A histidine sits among aspartates and glutamates on the mostly helical surface of a DUF3055 domain-containing protein from Brevibacillus. That histidine and its neighbors are the target of an antibody Fv, which we follow through a series of edits. Every structure and outcome here comes from computation, with no binding ever measured.

The target sequence: MTFDYLYDQSENLFSRFITFATEKHRYDLAFFYSQHFDGKSIVLSLQNMRAALLSSEDISHDDSWVRSLEVPQEDVDIVSSFLAKTLSTLFKHDDLD

The starting heavy and light chains: VH: QVQLLESGAELARPGASVKLSCKASGYISTSYFMQWVRQRPGQGLEWIGAINIKSGFIRYSQKFKGKATLTADTSSSTASMQLSSLASEDSAVYYCARRAENVAYWGQGTSVTVSS VL: DIQMTQSPSSLSASLGGKVTITCKANQDIVKFLAWYQHKPGKGPRLLIYYASNLASGISSRFSGSGSGRDYSFSISNLEPEDAATYYCLQYLHIKWTFGGGTKLEIK

The two are predicted to dock like this:
Amino acid sequence: MTFDYLYDQSENLFSRFITFATEKHRYDLAFFYSQHFDGKSIVLSLQNMRAALLSSEDISHDDSWVRSLEVPQEDVDIVSSFLAKTLSTLFKHDDLD
Amino acid sequence: QVQLLESGAELARPGASVKLSCKASGYISTSYFMQWVRQRPGQGLEWIGAINIKSGFIRYSQKFKGKATLTADTSSSTASMQLSSLASEDSAVYYCARRAENVAYWGQGTSVTVSS
Amino acid sequence: DIQMTQSPSSLSASLGGKVTITCKANQDIVKFLAWYQHKPGKGPRLLIYYASNLASGISSRFSGSGSGRDYSFSISNLEPEDAATYYCLQYLHIKWTFGGGTKLEIK
């Protein structure tokens, strides 16, 4: 049995790990940056291993990250502001190369 | 071509309720919020709330909690807003909008007139 | 809650001129600020997003700048069709806040 590669690329990338808490909940998040994601990042919850591919603009325009990251309703506004700020920081992949 | 078609003008008495609708047509991501905004005569734009038609996720402006109720029907790509306990200050033009990163689509506006 | 203070509330300007409108937020909104044009009988039109980016199909006569809490919007080479009311909008999170608006009249 054989297969053909249609796409095969490797890269070194930077990751950022942040733990923060609200009054009732703790968030352990990993962020993975790549030029391959064209301004988006993988946001991974280390607590449940759920992930989403997000830009800072995605945070304010839809709620897919609320479900993907299992954010409780009481924390949505706090986590929204945190993600928007974090995903818009100066540490984009191009800045780290 | 993306279009947002709002329901027709409403005339209501104080204390009544009205239900406004906004139907999306054309191809656009259904994961983005449908926004509701109003403008009273001589006043600026006011954000009312947002609903995701696909997920049913909702946020309201604090000012409009209890006044506005947002609902959606995924199969018809229609968002609706019910305004309850109407008063004269609720007379306004009501807009629906859908926003993406670099583009926005707005309905034509629905006039609601509350008179005794 | 995030509040937006927009100034001036109205202004008049001559054809071919330039105007500048400002918005100030009560907290850092990290450039999540848009500018809209609104004419009676029509829905608002998105001009600028993320403080300085032109929206799709919008003339480069419109420009925006700013960061943190302080943002500016300018129209150069004013045309008669620029007479409208202009609004800033913060969209840092899901809940929106509009500025109070600026009515622009062309002499």

Numbering runs sequentially along each chain, without an antibody numbering scheme. Antibody residues are marked heavy or light, and all others belong to the target. Each mutant is built on the best design so far and compared with it.

## Heavy F33V/S55G/F57I

Heavy Phe33, in CDR-H1, lies against His61, Asp62 and Asp63 and shares a backbone hydrogen bond with His61. In CDR-H2, heavy Ser55 hydrogen bonds to Asp63, while heavy Phe57 covers Asp63, Val66 and Val76. Replacing all three is predicted to be damaging. The mutant has no reliable pose, so its contacts are unknown. Losing two rings and a hydroxyl may leave Asp63 poorly held.

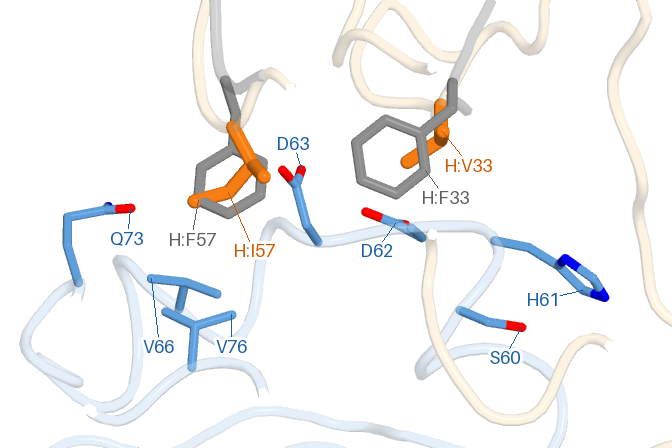
Heavy F33V/F57I near His61, Asp63 and Val76, with old side chains in gray, new ones in orange and target residues in blue. The close-ups each come from a single predicted structure, whose polar contacts are dashed; the text goes by what most predictions agree on, which may be fewer bonds.

## Heavy Y32I/R59N/R99M

Heavy Tyr32 touches His61 and Asp62, and heavy Arg99, in CDR-H3, also meets His61. Heavy Arg59 rests on Val76 and forms a salt bridge with Asp77. The combination is computed to be highly unfavorable, and no dependable complex emerges. Stripping two positive charges from a binder facing an acidic surface is a plausible cause, though the lost tyrosine could matter too.

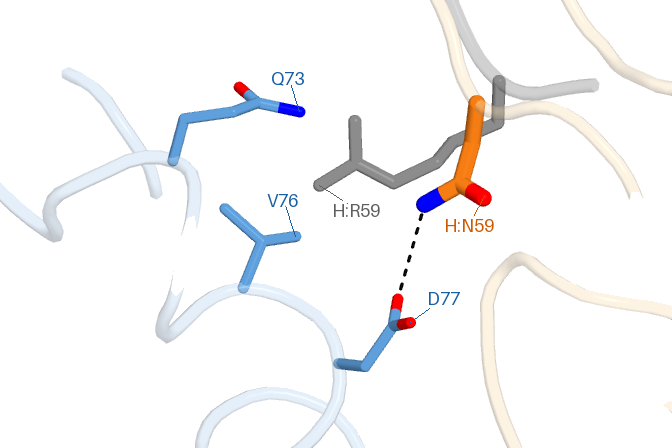
Heavy R59N beside Gln73, Val76 and Asp77.

## Heavy S31T

Heavy Ser31, in CDR-H1, only grazes His61, Asp62 and Asp63. Adding a methyl group here is predicted to be neutral, and the starting design stays. The threonine remains at the fringe, probably too far out to matter, although neighboring heavy Tyr32 picks up a hydrogen bond to Asp58.

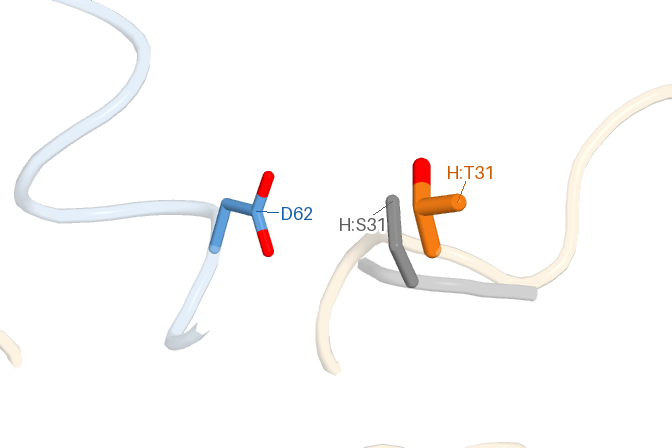
Heavy S31T next to Asp62.

## Heavy F57R/R59K

Arginine replaces the heavy Phe57 ring over Asp63, Val66 and Val76, and lysine replaces heavy Arg59 opposite Asp77. The pair is predicted to be severely deleterious, leaving the binder without a convincing placement. Extra positive charge is evidently no guarantee on an acidic site. Arginine may suit the valines poorly, or lysine may fail to reproduce the salt bridge's geometry.

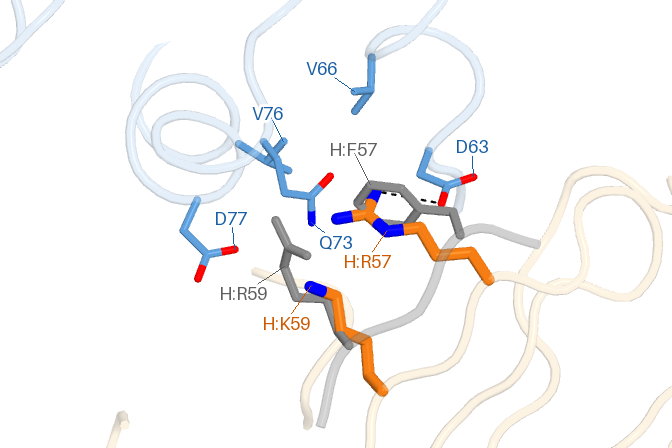
Heavy F57R/R59K with Asp63, Val66, Val76 and Asp77.

## Heavy R59Y and light V30W

Two aromatic rings come in, one for heavy Arg59, the partner of Asp77, and one for light Val30, which leans on Lys85 from CDR-L1. Together they are computed to be unfavorable, and the pose becomes uncertain. Tyrosine cannot make a salt bridge and tryptophan may crowd the Lys85 helix, so either could be responsible.

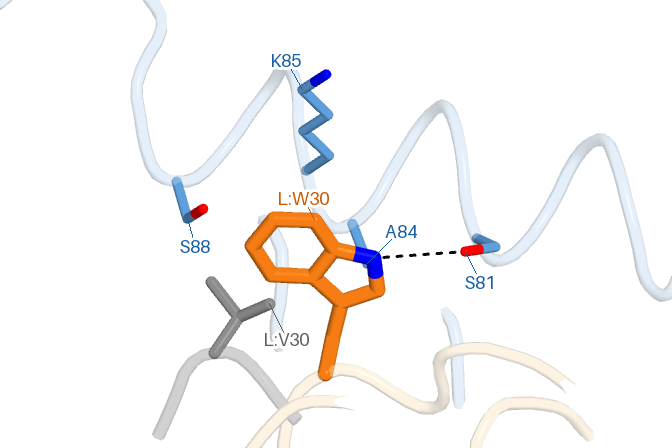
Light V30W facing Ser81, Ala84, Lys85 and Ser88.

## Heavy F57Y

This edit adds a hydroxyl to the ring that covers Asp63, Val66 and Val76. It is predicted to be tolerated, with no gain worth keeping. Heavy Tyr57 still meets Asp63 and Val66 but leaves Val76. Elsewhere, heavy Arg99 slips off His61 and light Asp1 comes near the like-charged Asp77. The site seems able to absorb these small shifts.

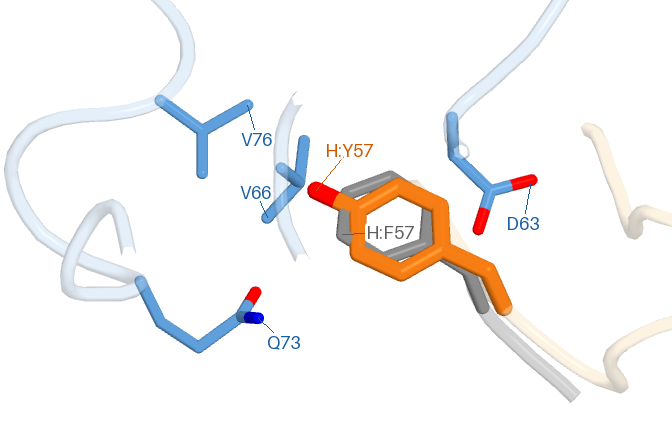
Heavy F57Y among Asp63, Val66, Gln73 and Val76.

## Heavy A100P and light V30D

Heavy Ala100, in CDR-H3, brushes His61, and light Val30 contacts Lys85. Proline and aspartate in their places are predicted to be neutral, so neither is carried forward. The proline has no lasting target contact, and light Asp30 hydrogen bonds to Ser88 instead of pairing with Lys85.

Heavy Tyr32 and heavy Asn52 gain hydrogen bonds to His61 and Asp62, respectively, while some packing around Asp63 and Glu57 disappears. The gains and losses may simply cancel.

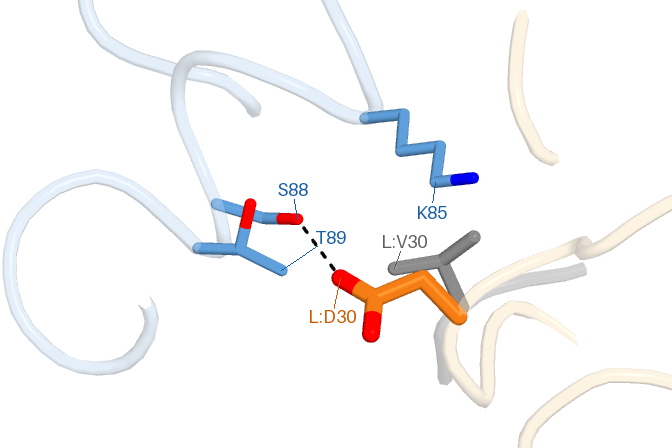
Light V30D near Lys85, Ser88 and Thr89.

## Light V30Q/H93Y

Light Val30 touches Lys85, and light His93, in CDR-L3, lies against Ser80 on the same helix. Enlarging both is predicted to be very damaging. With no trustworthy pose to inspect, the cause stays open, but there may be too little room along this helix for one or both side chains.

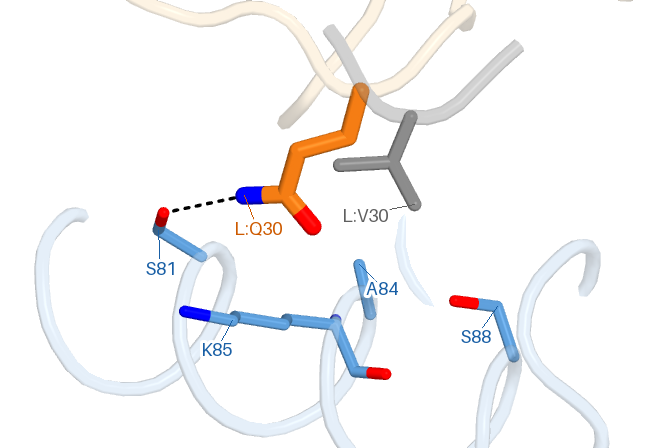
Light V30Q opposite Ser81, Ala84, Lys85 and Ser88.

## Heavy S31D/R99L and light F32H

Heavy Ser31 is peripheral, heavy Arg99 contacts His61, and light Phe32 spreads across Ser56, Ala84 and Ser88. This trio of edits is computed to be unfavorable, and the complex is not placed with confidence. The heavy edits make the binder more negative near an acidic patch, while histidine offers a smaller, more polar face than phenylalanine. Any of these could contribute.

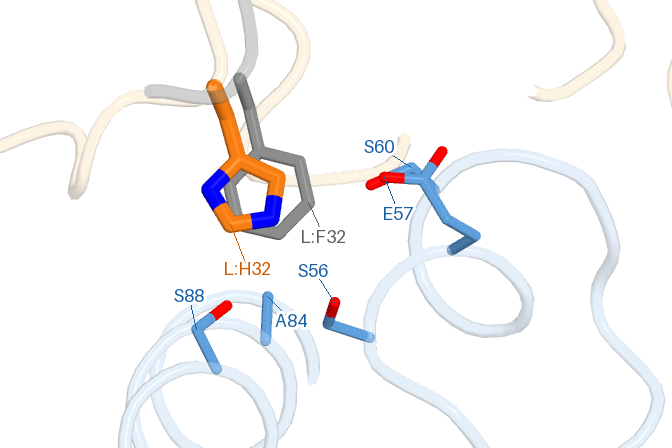
Light F32H with Ser56, Ser60, Ala84 and Ser88.

## Heavy F57L

Leucine keeps heavy position 57 hydrophobic but removes the flat ring from Asp63, Val66 and Val76. This single edit is predicted to be deleterious, and no firm pose results. Since tyrosine is tolerated, a branched side chain may be an awkward fit here, though there are no contacts to confirm it.

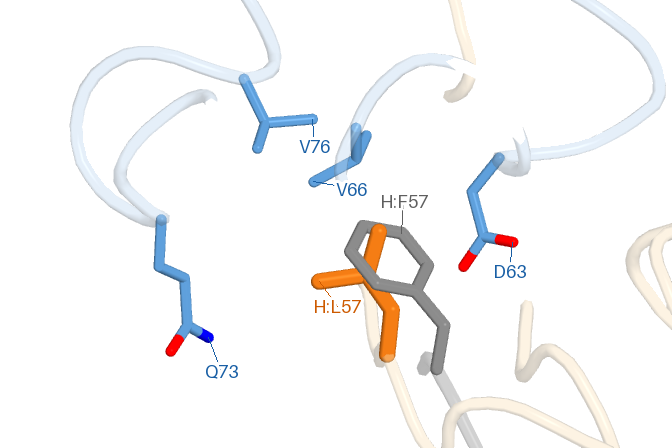
Heavy F57L beside Asp63, Val66 and Val76.

## Heavy F57S

Now the same ring over Asp63 and the valines gives way to a small polar side chain. The swap is predicted to be tolerated, and the starting design remains the best design so far.

Heavy Ser57 hydrogen bonds to Asp63. Heavy Tyr32 reaches Asp58, and light Phe32 and light Leu92 engage Ser60, while the heavy chain loses some packing against His61, Asp63 and Val76. A ring is therefore not essential. Serine may compensate with its hydrogen bond, an option the leucine side chain lacks.

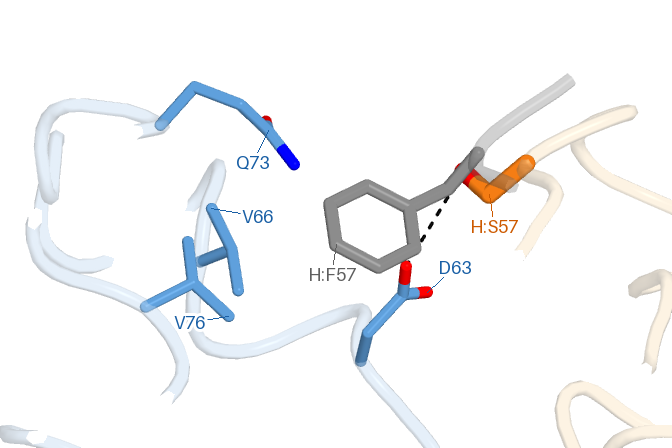
Heavy F57S with Asp63, Val66, Gln73 and Val76.

## Heavy R59T and light K95D

Heavy Arg59 and light Lys95, from CDR-L3, both form salt bridges with Asp77. Making one neutral and the other acidic is computed to be strongly unfavorable. The mutant has no credible pose of its own. Asp77 would lose its positive partners and face another carboxylate, a likely source of repulsion.

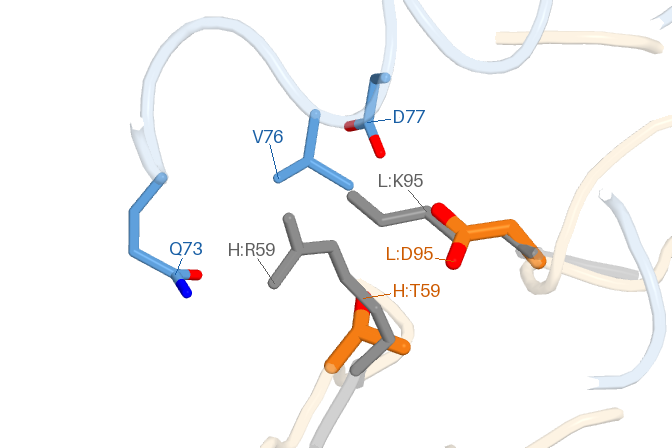
Heavy R59T and light K95D, laid onto the earlier design's pose, near Gln73, Val76 and Asp77.

## Heavy E101D

Heavy Glu101, in CDR-H3, lies against the target's Glu57. Shortening it by one methylene while keeping its charge is predicted to be highly advantageous, and this mutant becomes the best design so far.

Heavy Asp101 hydrogen bonds to His61 and makes backbone hydrogen bonds with both Glu57 and His61. Heavy Tyr32 now touches and hydrogen bonds to Glu57, and heavy Asn52 bonds to Asp62, although light Tyr91 gives up its backbone bond to Ser60. The shorter side chain probably lets the loop settle against the histidine, with the new bonds outweighing the nearby negative charge of Glu57.

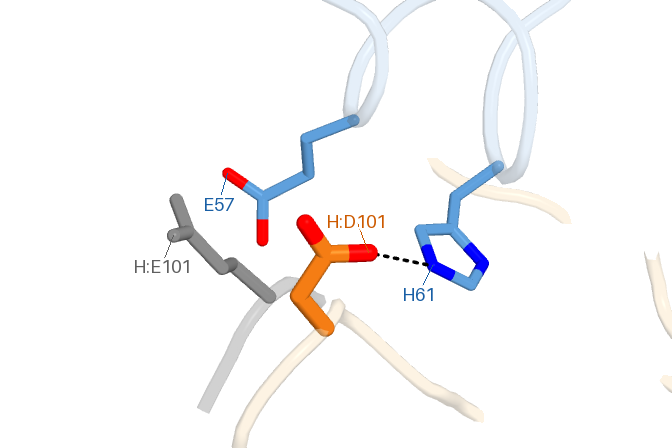
Heavy E101D next to Glu57 and His61.

## Heavy S31K

In the updated design, heavy Ser31 just skims His61 and Asp62. A lysine here is predicted to be neutral and is not kept. It reaches Asp58 for a salt bridge and lies along Asp62, but also approaches the positively charged Lys40. That repulsion may offset the attraction, and salt bridges at an interface's edge often add little.

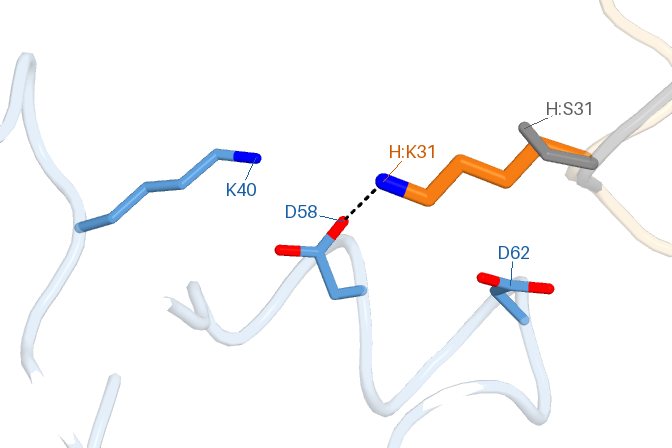
Heavy S31K with Lys40, Asp58 and Asp62.

## Heavy S55D and light H93N/I94W

At this stage heavy Ser55 hydrogen bonds to Asp63 and Arg67, light His93 bonds to Ser81, and light Ile94 rests on Ser80. For these edits the predicted result is severely damaging.

The new contacts look generous. Heavy Asp55 pairs with Arg67, light Asn93 bonds to Ser80, and light Trp94 touches Ile59, Asp63, Trp65, Val76 and Ser80. Yet the aspartate also sits close to Asp63, and heavy Tyr32 loses its hold on Glu57 and its packing against His61. Repulsion or tryptophan's bulk may be disturbing the center of the interface.

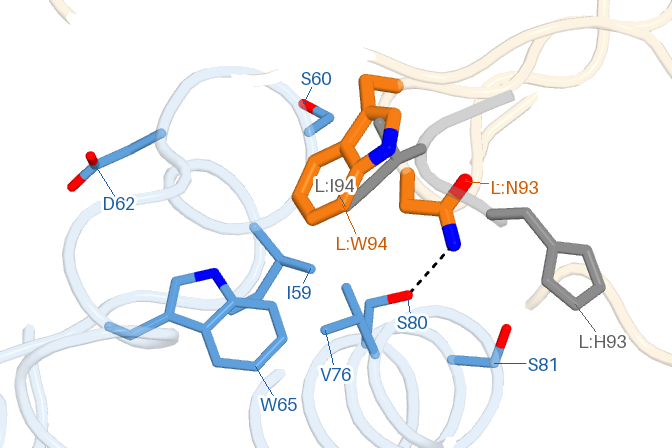
Light H93N/I94W near Ile59, Trp65, Val76, Ser80 and Ser81.

## Heavy S31K/A100S and light H93T

Heavy Ser31 and heavy Ala100 make only glancing contacts near His61, while light His93 hydrogen bonds to Ser81. This combination is predicted to be beneficial, and all three edits carry forward.

Heavy Lys31 again meets Asp58, Asp62 and Lys40. Heavy Ser100 adds a backbone hydrogen bond with His61, and light Thr93 hardly reaches Ser81. The gain comes even though light Lys95 loses its salt bridge to Asp77, heavy Arg59 its bond to Gln73, and heavy Phe57 its contact with Val66. Because lysine alone is neutral, one or both of the other edits probably supply the benefit, perhaps through the added bond to His61.

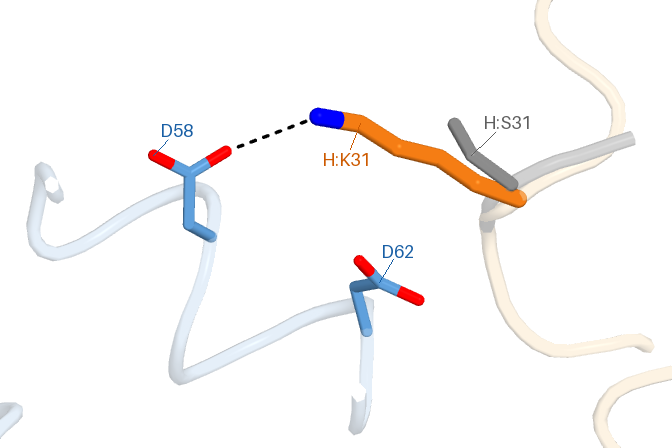
Heavy S31K beside Asp58 and Asp62.

## Heavy K31S and light V30A

Heavy Lys31, paired with Asp58 but close to Lys40, returns to serine, and light Val30 is trimmed where it meets Lys85. The pair is computed to be favorable and becomes the best design so far.

Heavy Ser31 only brushes Asp62, so both the attraction and the repulsion are gone. Light Ala30 still touches Lys85. The earlier indifference to lysine hints that alanine helps, perhaps by fitting more easily against the helix, but these contacts cannot settle it.

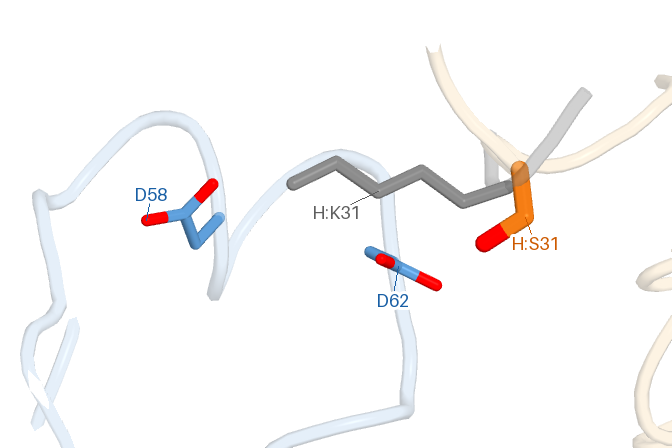
Heavy K31S near Asp58 and Asp62.

## Light Y91L

Light Tyr91, in CDR-L3, lies against Ser60 and His61. Exchanging it for leucine is predicted to be strongly deleterious, and the edit is dropped. Leucine scarcely reaches Ser60 and no longer meets His61. Heavy Tyr32 also loses Glu57 and its packing against His61, which a new backbone bond to the histidine and small gains elsewhere do not make up for. The light-chain ring seems to support the arrangement of both chains around His61.

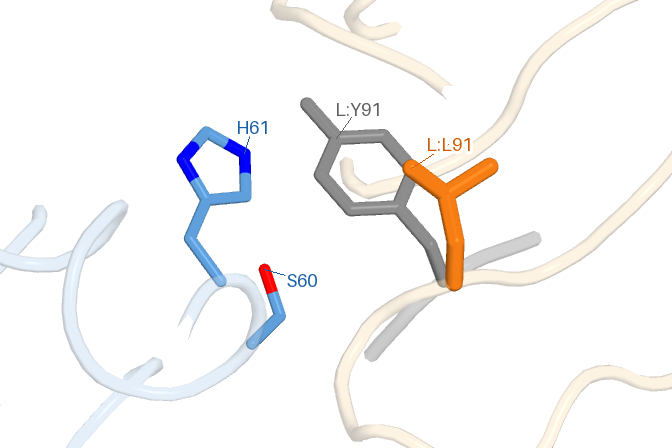
Light Y91L with Ser60 and His61.

## What this target favors

The best design overall carries heavy A100S/E101D and light V30A/H93T. Its modelled interface is confident, and it is predicted to be highly advantageous relative to the start.

Its sequences: VH: QVQLLESGAELARPGASVKLSCKASGYISTSYFMQWVRQRPGQGLEWIGAINIKSGFIRYSQKFKGKATLTADTSSSTASMQLSSLASEDSAVYYCARRSDNVAYWGQGTSVTVSS VL: DIQMTQSPSSLSASLGGKVTITCKANQDIAKFLAWYQHKPGKGPRLLIYYASNLASGISSRFSGSGSGRDYSFSISNLEPEDAATYYCLQYLTIKWTFGGGTKLEIK

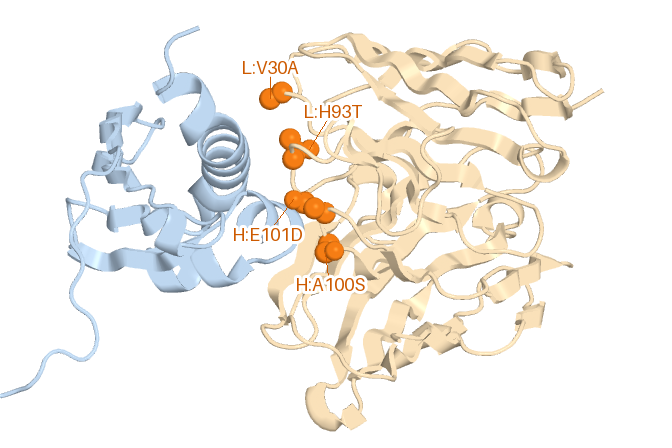
The final complex, with the target in pale blue, the binder in pale orange and side chains that differ from the start as orange spheres.

The predictions favor a binder that surrounds His61. Heavy Tyr32, heavy Phe33 and light Tyr91 supply aromatic rings, heavy Arg99 adds packing, and heavy Ser100 and heavy Asp101 supply hydrogen bonds. The clearest single-edit lessons are here: aspartate over glutamate at heavy 101, and tyrosine over leucine at light 91.

Around that center, the models favor small, neutral hydrogen-bonding partners for Asp62 and Asp63, as at heavy Asn52 and heavy Ser55. Heavy Arg59 looks worth keeping opposite Asp77, since every mutant replacing it fares worse, though always alongside other edits. Heavy 57 accepts phenylalanine, tyrosine or serine, but not leucine, and heavy 31 is permissive.

Along the helix from Ser80 to Ser88, the best design keeps light Phe32 and light Tyr50, with small residues at light 30 and 93. The predictions argue against added bulk at light 30, 93 and 94 and against new acids facing Asp63 or Asp77, although that evidence comes from combined edits. They also suggest that extra contacts at the rim are a poor trade for loosening heavy Tyr32 from Glu57 and His61.